Asp3 nanobody: mutations at the binding interface

The target is Asp3 from Streptococcus, a protein of the accessory Sec system, which exports serine-rich adhesins to the bacterial surface. The chain used here may be one domain of the full protein. The binder is a nanobody of 117 residues, and both chains are numbered sequentially. Structures and effects alike are computed: each gain or loss in binding reported here comes from scoring a modelled interface, not from an experiment.

Target sequence: MNNRIYWRQDSRSTYLYGTELEFRGDSVYFKNELMPSGNLIHSWYSRTNYQRDREQPQLPVLFRNKRYSLRLVADVMPEGTVYLQIDFYNRSDETIQTKILRSDEDHFTYPNGAFSYAIHLFNANVTELLFHHIDLSSL

Starting nanobody, the first reference: QVQLQESGGGLVQPGGSLRLSCAASGSLSSFGTMGWYRQAPGKQRELVAAIDSDGGTLYADSVKGRFTISRDNAKNTVYLQMNSLKPEDTAVYYCTAYRSNERYRYWGQGTQVTVSS

Predicted starting complex, target first:
């Protein structure tokens, strides 16, 4: 299974304060020289409440104990100044596991107790980002 | 609410070492990403190191090979071992814990690290 995850327009999930944000086809240009490091740039969720959130789930259904890879496809300035984190939630939306994803450790196993998950893109001193997609693949 | 308490800061000579500790208390579950940020005078707060629930780590390039983050989940405590300290490492070091359900980052009060001859 191979999925490309795109950044959809969603102001609730995007850090907008002081941000230059441009949607360029399937890609997103993000520029913010003043965003504090550690703040969340954007998130994608596998489960949403449509009536409350007005959006469909953005992430595919995953299977317990299966292995997957997650790869950010983006142009980042300065290089290496964003990272991905995946969080797994139980039926009560409590976090049961977190995983920081790096270039040399880009895979995860979907936990037994997970009911849903989210992917977070975090700032680690980025100035400019041209986001294309995230590749999510079964291993 | 989550409360974070740092300890271990101080004055050290260049080339020296310090070990920071941060204990989390309150309603924080044992799952979550914890880490260390620092802020030098006149600069923005920056990521130093982060650690996930399984022990996976991330470091700022400026500290790779010199700093080591670790976690004791039983004590809900995160540590930062800082070796080969440089004057540029002088800053207030803040412990942090991020909770994605709240989309909120909790911060400690900070501990001063000063590296000078």
């Amino acid at each position: 299974m191979n999925n490309r995850i795109y950044w959809r327009q969603d102001s609730r999930s995007t850090y907008l304060y002081g941000t230059e944000l441009e949607f360029r086809g399937d890609s997103v240009y993000f520029k913010n020289e003043l965003m504090p490091s550690g703040n969340l740039i954007h998130s994608w969720y596998s489960r949403t409440n449509y009536q409350r959130d007005r959006e469909q789930p953005q992430l595919p259904v995953l299977f317990r104990n299966k292995r997957y890879s997650l790869r950010l496809v983006a142009d980042v300035m300065p290089e290496g100044t964003v990272y991905l984190q995946i969080d797994f939630y139980n039926r009560s939306d409590e976090t049961i596991q977190t995983k920081i994803l790096r270039s040399d450790e880009d895979h995860f196993t979907y936990p037994n107790g997970a009911f849903s998950y989210a992917i977070h893109l975090f700032n680690a001193n980025v100035t400019e980002l041209l986001f294309h997609h995230i590749d999510l693949s079964s291993l | 609410q989550v409360q974070l308490q740092e300890s271990g800061g101080g004055l050290v000579q260049p080339g020296g070492s310090l070990r920071l500790s941060c204990a989390a208390s309150g309603s924080l579950s044992s799952f979550g990403t914890m880490g260390w940020y620092r802020q030098a005078p006149g600069k923005q707060r920056e990521l130093v190191a982060a650690i996930d629930s399984d022990g996976g780590t991330l470091y700022a390039d400026s500290v790779k090979g010199r700093f080591t983050i670790s976690r004791d989940n039983a004590k809900n405590t995160v540590y930062l071992q800082m070796n080969s300290l440089k004057p540029e490492d002088t800053a207030v070091y803040y412990c942090t814990a991020y909770r994605s359900n709240e989309r909120y980052r909790y911060w400690g009060q900070g501990t001063q690290v000063t590296v000078s001859s």

The site on Asp3 is mostly strand surface with loops at its edges. The strands present a mixed face: aromatic residues (Y45, Y83, Y89, F122), polar ones (S43, Q85, Q97, T98, H120), the aliphatic I100, the acidic D87 and the basic K99. The nearby loops contribute S37, G38, L40, the acidic D93, T95 and the basic R102.

In the starting model, the nanobody's CDR2 lies along target residues Q97 to R102, with D52, S53, D54, T57 and L58 all in contact. Its CDR3 covers another part of the site: Y98 packs against F122, S100 sits by D87, Y89 and H120, N101 lies near Y89, D93 and T95, and R105 reaches G38. From CDR1, T33 touches Q85 and I100. Each mutant below is compared with the reference of the moment, which changes only when a mutant is predicted to bind better.

The first mutant is D52F, in CDR2. Predicted binding is greatly reduced, and the reference stays as it is. In the reference, the D52 side chain hydrogen-bonds to the backbone of target I100 and lies against T98, K99 and I100. With F52 the model gives no placement reliable enough to read contacts from. A likely reason is that phenylalanine brings bulk but neither the negative charge that suits nearby K99 nor any hydrogen-bonding group.

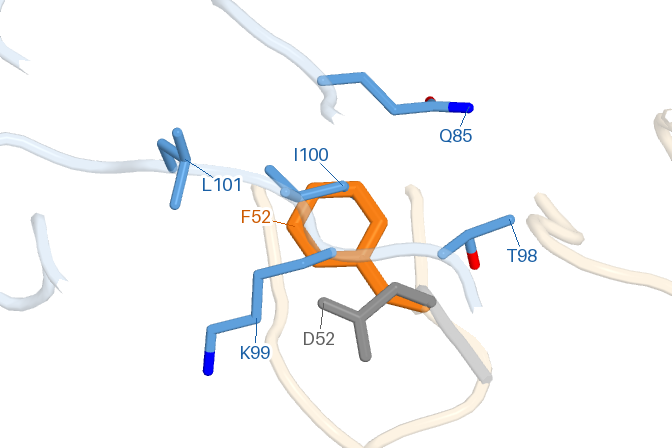
D52F laid onto the earlier design's pose, with the old side chain in gray, the new one in orange and target residues Q85, T98, K99, I100 and L101 in blue. Here and below, any dashes link polar atoms that lie close in one sampled model; the description keeps to bonds found in a majority of the models.

S100Y, in CDR3, is the next mutant. It is predicted to weaken binding severely, so the reference is kept. S100 is a small residue whose hydroxyl hydrogen-bonds with target D87 and Y89, and it also packs against H120. The model does not settle on a trustworthy position for Y100, so its contacts cannot be compared. Tyrosine keeps a hydroxyl but adds a large ring, which probably does not fit where serine did.

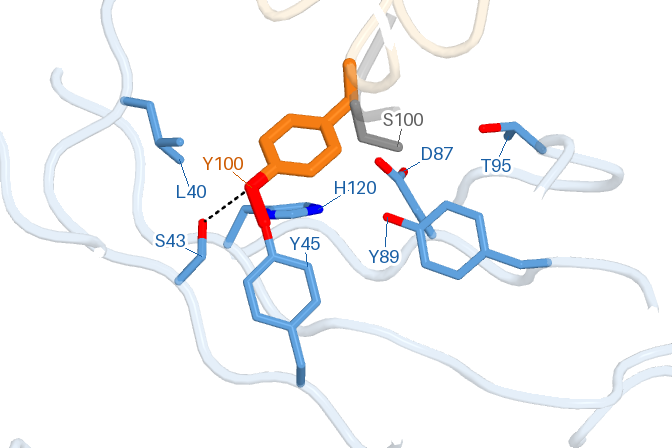
S100Y, shown with target residues L40, S43, Y45, D87, Y89, T95 and H120.

The mutation R105N is near the end of CDR3. The modelled interface improves, and this mutant becomes the reference. R105 hydrogen-bonds to the backbone of target G38 and packs on it; N105 keeps the hydrogen bond and loses the packing. Elsewhere, Y98 gains a hydrogen bond to D87, T33 gains one to T98 through its backbone, and R103 comes to rest on L40, while the T57 backbone loses its bond to R102. The shorter, uncharged side chain seems to be enough at G38, though the shifts elsewhere may account for part of the gain.

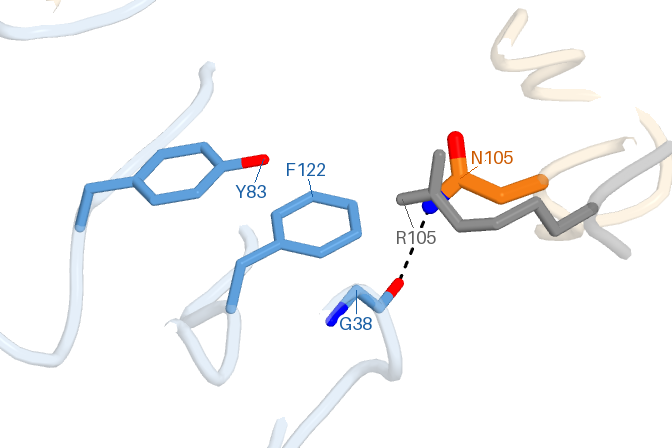
R105N, shown with target residues G38, Y83 and F122.

D52N returns to the CDR2 aspartate. Predicted binding is much weaker, and the reference does not change. Asparagine is nearly the same size and shape as aspartate and can still hydrogen-bond, yet the model finds no dependable pose in which to compare its contacts with T98, K99 and I100. What the mutation removes is the negative charge, so that charge, close to the basic K99, is probably what matters here.

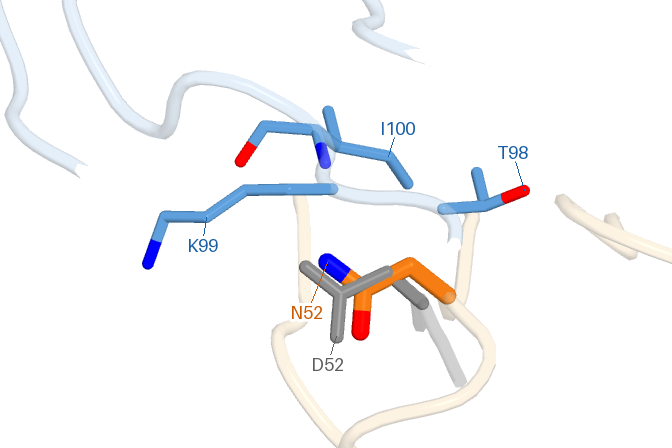
D52N, shown with target residues T98, K99 and I100.

L58F is at the far end of CDR2. Predicted binding is essentially unchanged, and the reference is retained. L58 packs on target Y83, I100 and R102. F58 still covers Y83 and I100 but exchanges R102 for A124. A few framework contacts are also rearranged, and T33 no longer packs on I100. Both side chains are sizeable and nonpolar, which may be why this patch accepts either one.

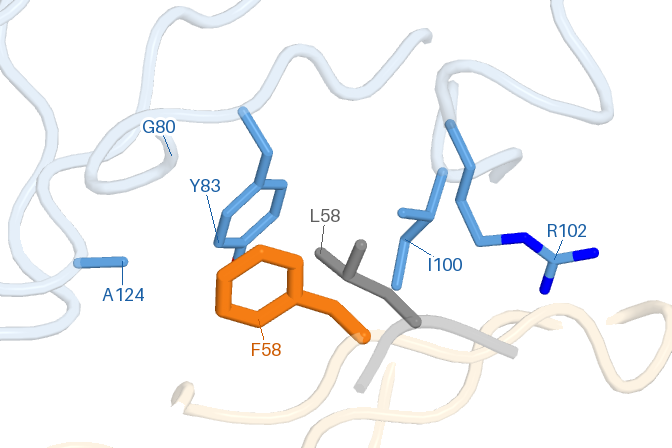
L58F, shown with target residues G80, Y83, I100, R102 and A124.

With Y98F, a CDR3 tyrosine loses only its hydroxyl. The mutant outperforms the reference in silico and replaces it. Y98 had hydrogen-bonded to target D87 while packing on D87 and F122. F98 gives up the contacts with D87 and packs on L40, H120 and F122 instead. S100 also gains a hydrogen bond to H120, although it loses one to T95. Without a polar group to satisfy, the ring is probably better suited to these largely nonpolar and aromatic neighbors.

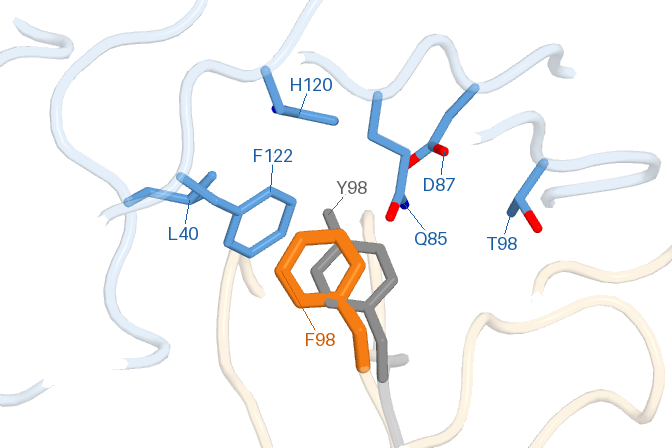
Y98F, shown with target residues L40, Q85, D87, T98, H120 and F122.

F98R changes the same CDR3 position in the new reference. It is predicted to weaken binding drastically, and F98 stays. The aromatic contacts with target L40, H120 and F122 have no counterpart to describe, because the model cannot place R98 with confidence. Arginine is long, flexible and positively charged, so it is likely a poor substitute for a flat, nonpolar ring beside L40 and F122.

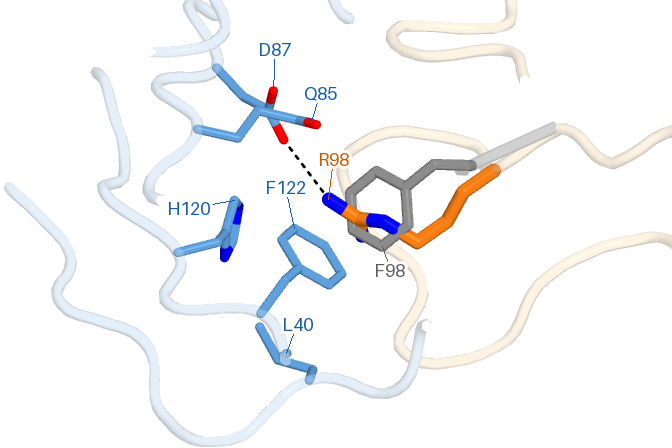
F98R, shown with target residues L40, Q85, D87, H120 and F122.

S100N goes back to the CDR3 serine. Predicted binding falls sharply, and the reference stands. In the reference, S100 hydrogen-bonds with target D87, Y89 and H120 and packs on D87 and Y89. N100 keeps its contacts with Y89 and H120 but loses D87 altogether. Asparagine is polar too, so its larger size is the more likely problem, though the contacts lost look modest for so large an effect.

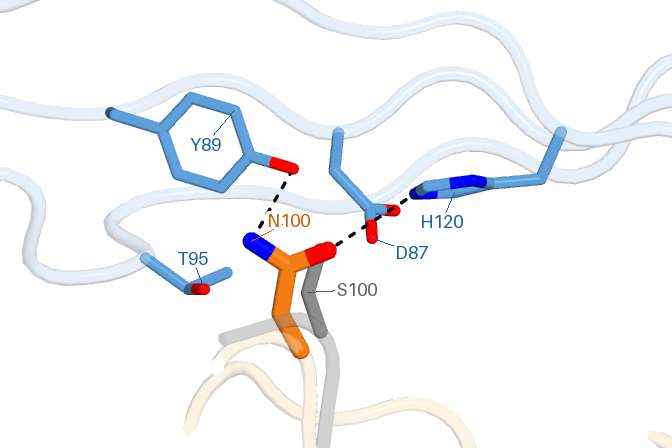
S100N, shown with target residues D87, Y89, T95 and H120.

S53T is a CDR2 mutation that adds one methyl group. Predicted binding is stronger, and the mutant becomes the reference. S53 makes two kinds of hydrogen bond to target T98: one from its own backbone and one from its side chain to the T98 backbone. T53 keeps both and also packs on Q97 and T98. The extra methyl probably adds contact while leaving the hydroxyl free to bond as before.

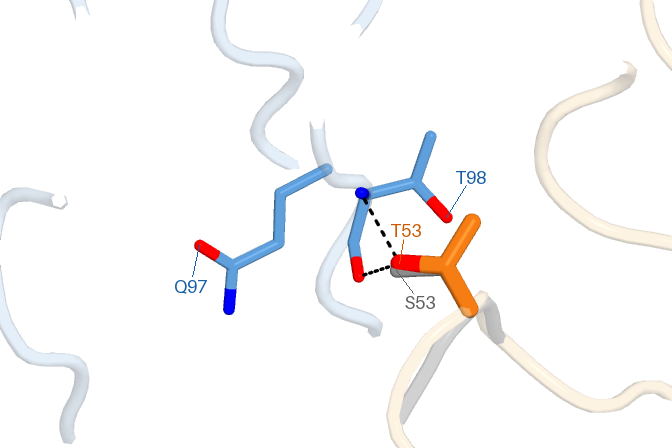
S53T, shown with target residues Q97 and T98.

S100R places a long, positively charged side chain at the CDR3 serine. The mutant underperforms the reference in silico and is not carried forward. S100 had hydrogen-bonded with target D87, Y89 and H120 and packed on D87, Y89 and T95. R100 leaves all of these and forms a salt bridge with D93 instead. R103 also loses its contacts with S13 and L40. The new charge pairing apparently does not make up for what is lost.

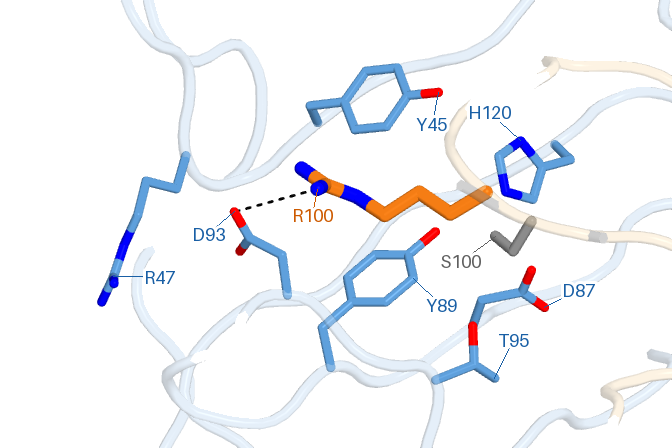
S100R, shown with target residues Y45, R47, D87, Y89, D93, T95 and H120.

In D52I, the CDR2 aspartate becomes a branched, nonpolar residue. Predicted binding is far weaker, and the reference remains in place. D52's hydrogen bond to the backbone of I100 and its packing on T98, K99 and I100 cannot be matched against anything, since I52 has no pose firm enough to interpret. Isoleucine has neither charge nor a side-chain hydrogen bond to offer, which fits the earlier results at this position.

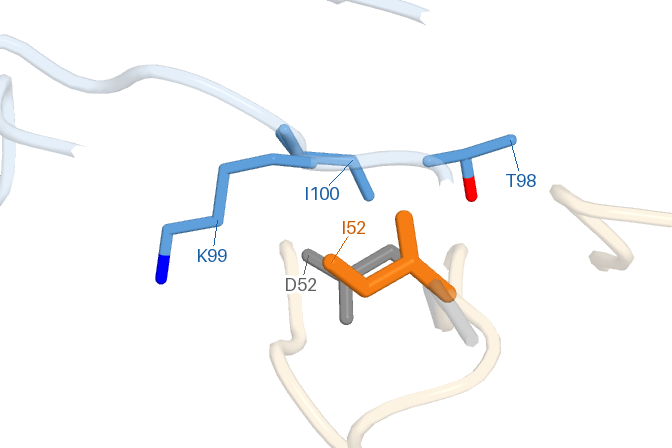
D52I laid onto the earlier design's pose, shown with target residues T98, K99 and I100.

S100N is tried again, now in the reference that carries T53. Predicted binding is reduced, less severely than in the earlier background, and S100 is kept. N100 still hydrogen-bonds with target Y89 and gains a bond to Y45, but it loses those to D87 and H120, along with the packing on D87 and T95. As before, the larger side chain seems unable to keep serine's full set of contacts.

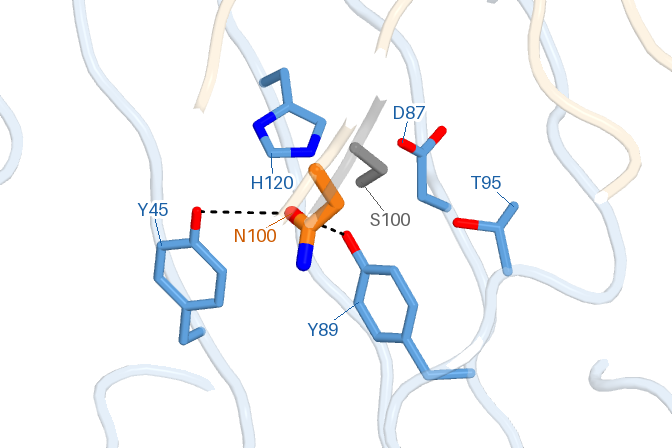
S100N in the later reference, shown with target residues Y45, D87, Y89, T95 and H120.

R103S shortens a CDR3 arginine. The modelled interface deteriorates, and the reference is unchanged. R103 reaches several parts of the target at once: it hydrogen-bonds to the backbone of S13 and to S43 and Y45, and it packs on S13 and L40. S103 keeps only the hydrogen bond to Y45. Serine is probably too short to span the same neighbors.

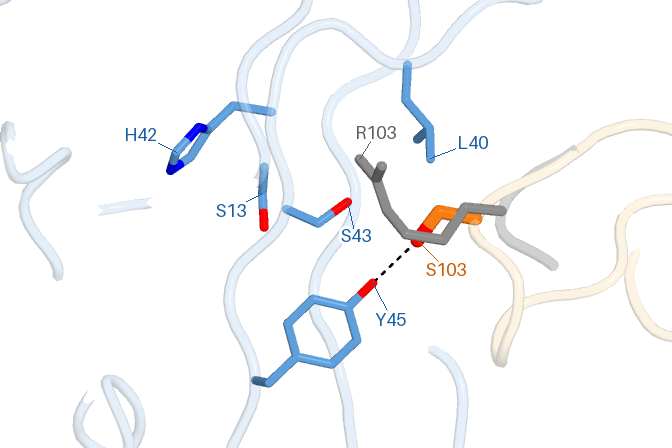
R103S, shown with target residues S13, L40, H42, S43 and Y45.

D52Q swaps the CDR2 aspartate for a longer, neutral amide. It is predicted to weaken binding severely, so D52 stays. The model again offers no convincing arrangement for the new side chain against T98, K99 and I100. Glutamine can hydrogen-bond but carries no charge, the same shortcoming as asparagine at this position.

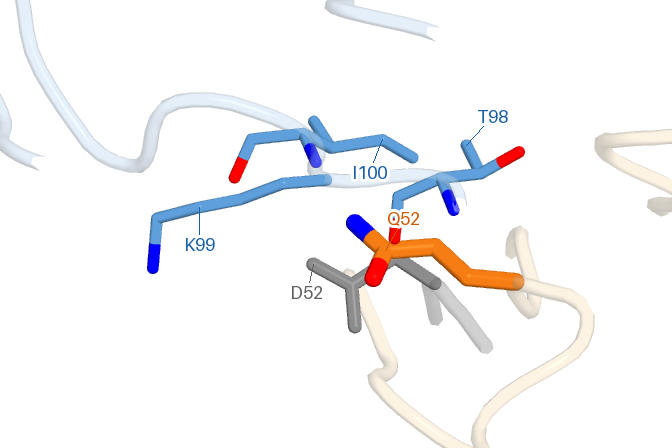
D52Q, shown with target residues T98, K99 and I100.

S100M puts a long, nonpolar side chain at the CDR3 serine. Predicted binding is much reduced, and the reference is kept. All three of serine's hydrogen bonds, to target D87, Y89 and H120, disappear. M100 packs on Y89 and D93 instead, and R103 shifts from S13 and L40 toward Y45. Methionine is both larger than serine and unable to replace its hydrogen bonds, which likely explains the loss.

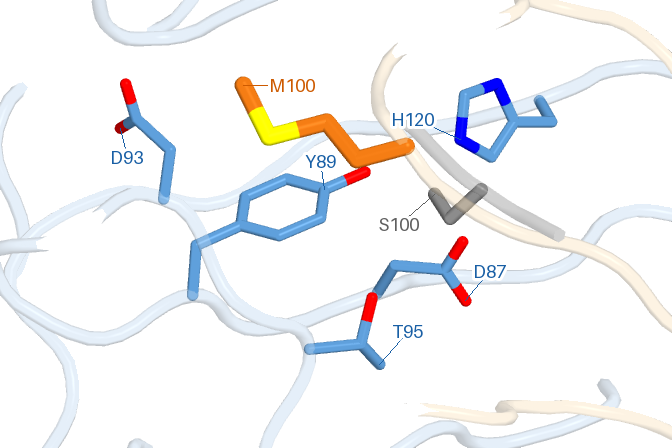
S100M, shown with target residues D87, Y89, D93, T95 and H120.

T53H alters the CDR2 threonine. Predicted binding is far weaker, and T53 remains. The residue's backbone hydrogen bond to target T98 survives, but the side chain's bond to the T98 backbone is lost, and so is the packing on Q97 and T98. Histidine's ring is bulkier than threonine's side chain and probably cannot sit as closely here.

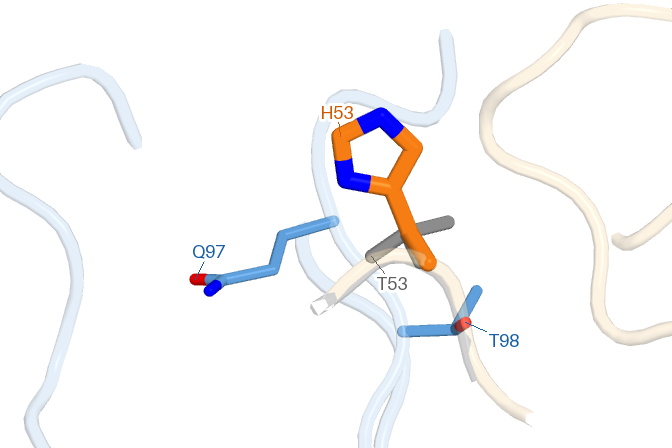
T53H, shown with target residues Q97 and T98.

The best design overall is therefore the reference carrying R105N, Y98F and S53T. Its predicted binding is far stronger than that of the starting nanobody, and its modelled interface is confident.

Final nanobody: QVQLQESGGGLVQPGGSLRLSCAASGSLSSFGTMGWYRQAPGKQRELVAAIDTDGGTLYADSVKGRFTISRDNAKNTVYLQMNSLKPEDTAVYYCTAFRSNERYNYWGQGTQVTVSS

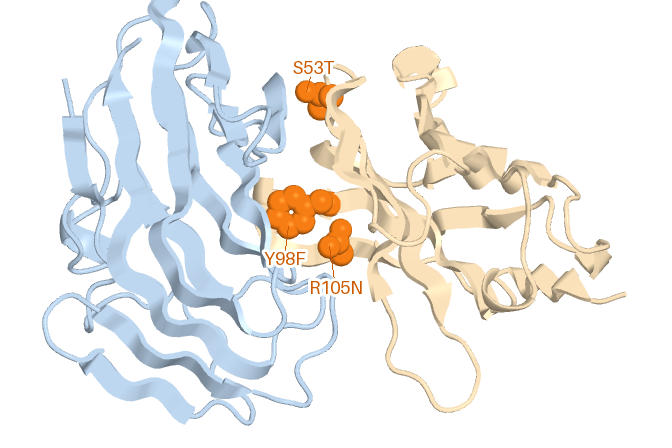
The whole final complex, with the target in pale blue, the binder in pale orange and the side chains that differ from the start as orange spheres.

Taken together, the predictions favor a binder that meets this site with a few well-matched side chains rather than with sheer bulk. In CDR2, position 52 calls for aspartate, beside target K99 and bonded to the backbone of I100. Phenylalanine, isoleucine, asparagine and glutamine all fare far worse, and their common feature is the missing negative charge. Position 53 favors a small side chain with a hydroxyl: threonine does better than serine against Q97 and T98, and histidine does much worse. Position 58 needs nonpolar cover for Y83 and I100, and leucine and phenylalanine serve about equally well.

In CDR3, position 100 favors serine, small enough to sit among D87, Y89, T95 and H120 and able to hydrogen-bond there. Tyrosine, asparagine, arginine and methionine are all larger and all predicted to be worse, even when they form new contacts; nothing smaller has been tried. Position 98 wants a nonpolar aromatic ring against L40, H120 and F122, with phenylalanine ahead of tyrosine and arginine a poor choice.

Two lessons rest on a single comparison each. At position 103, a long arginine that links S13, L40, S43 and Y45 is preferred to serine. At position 105, asparagine is preferred to arginine and still bonds to the backbone of G38, although contacts changed elsewhere in that mutant too. The things to avoid are removing the charge at 52, enlarging the residue at 100, and putting a charged chain at 98 or a bulky ring at 53.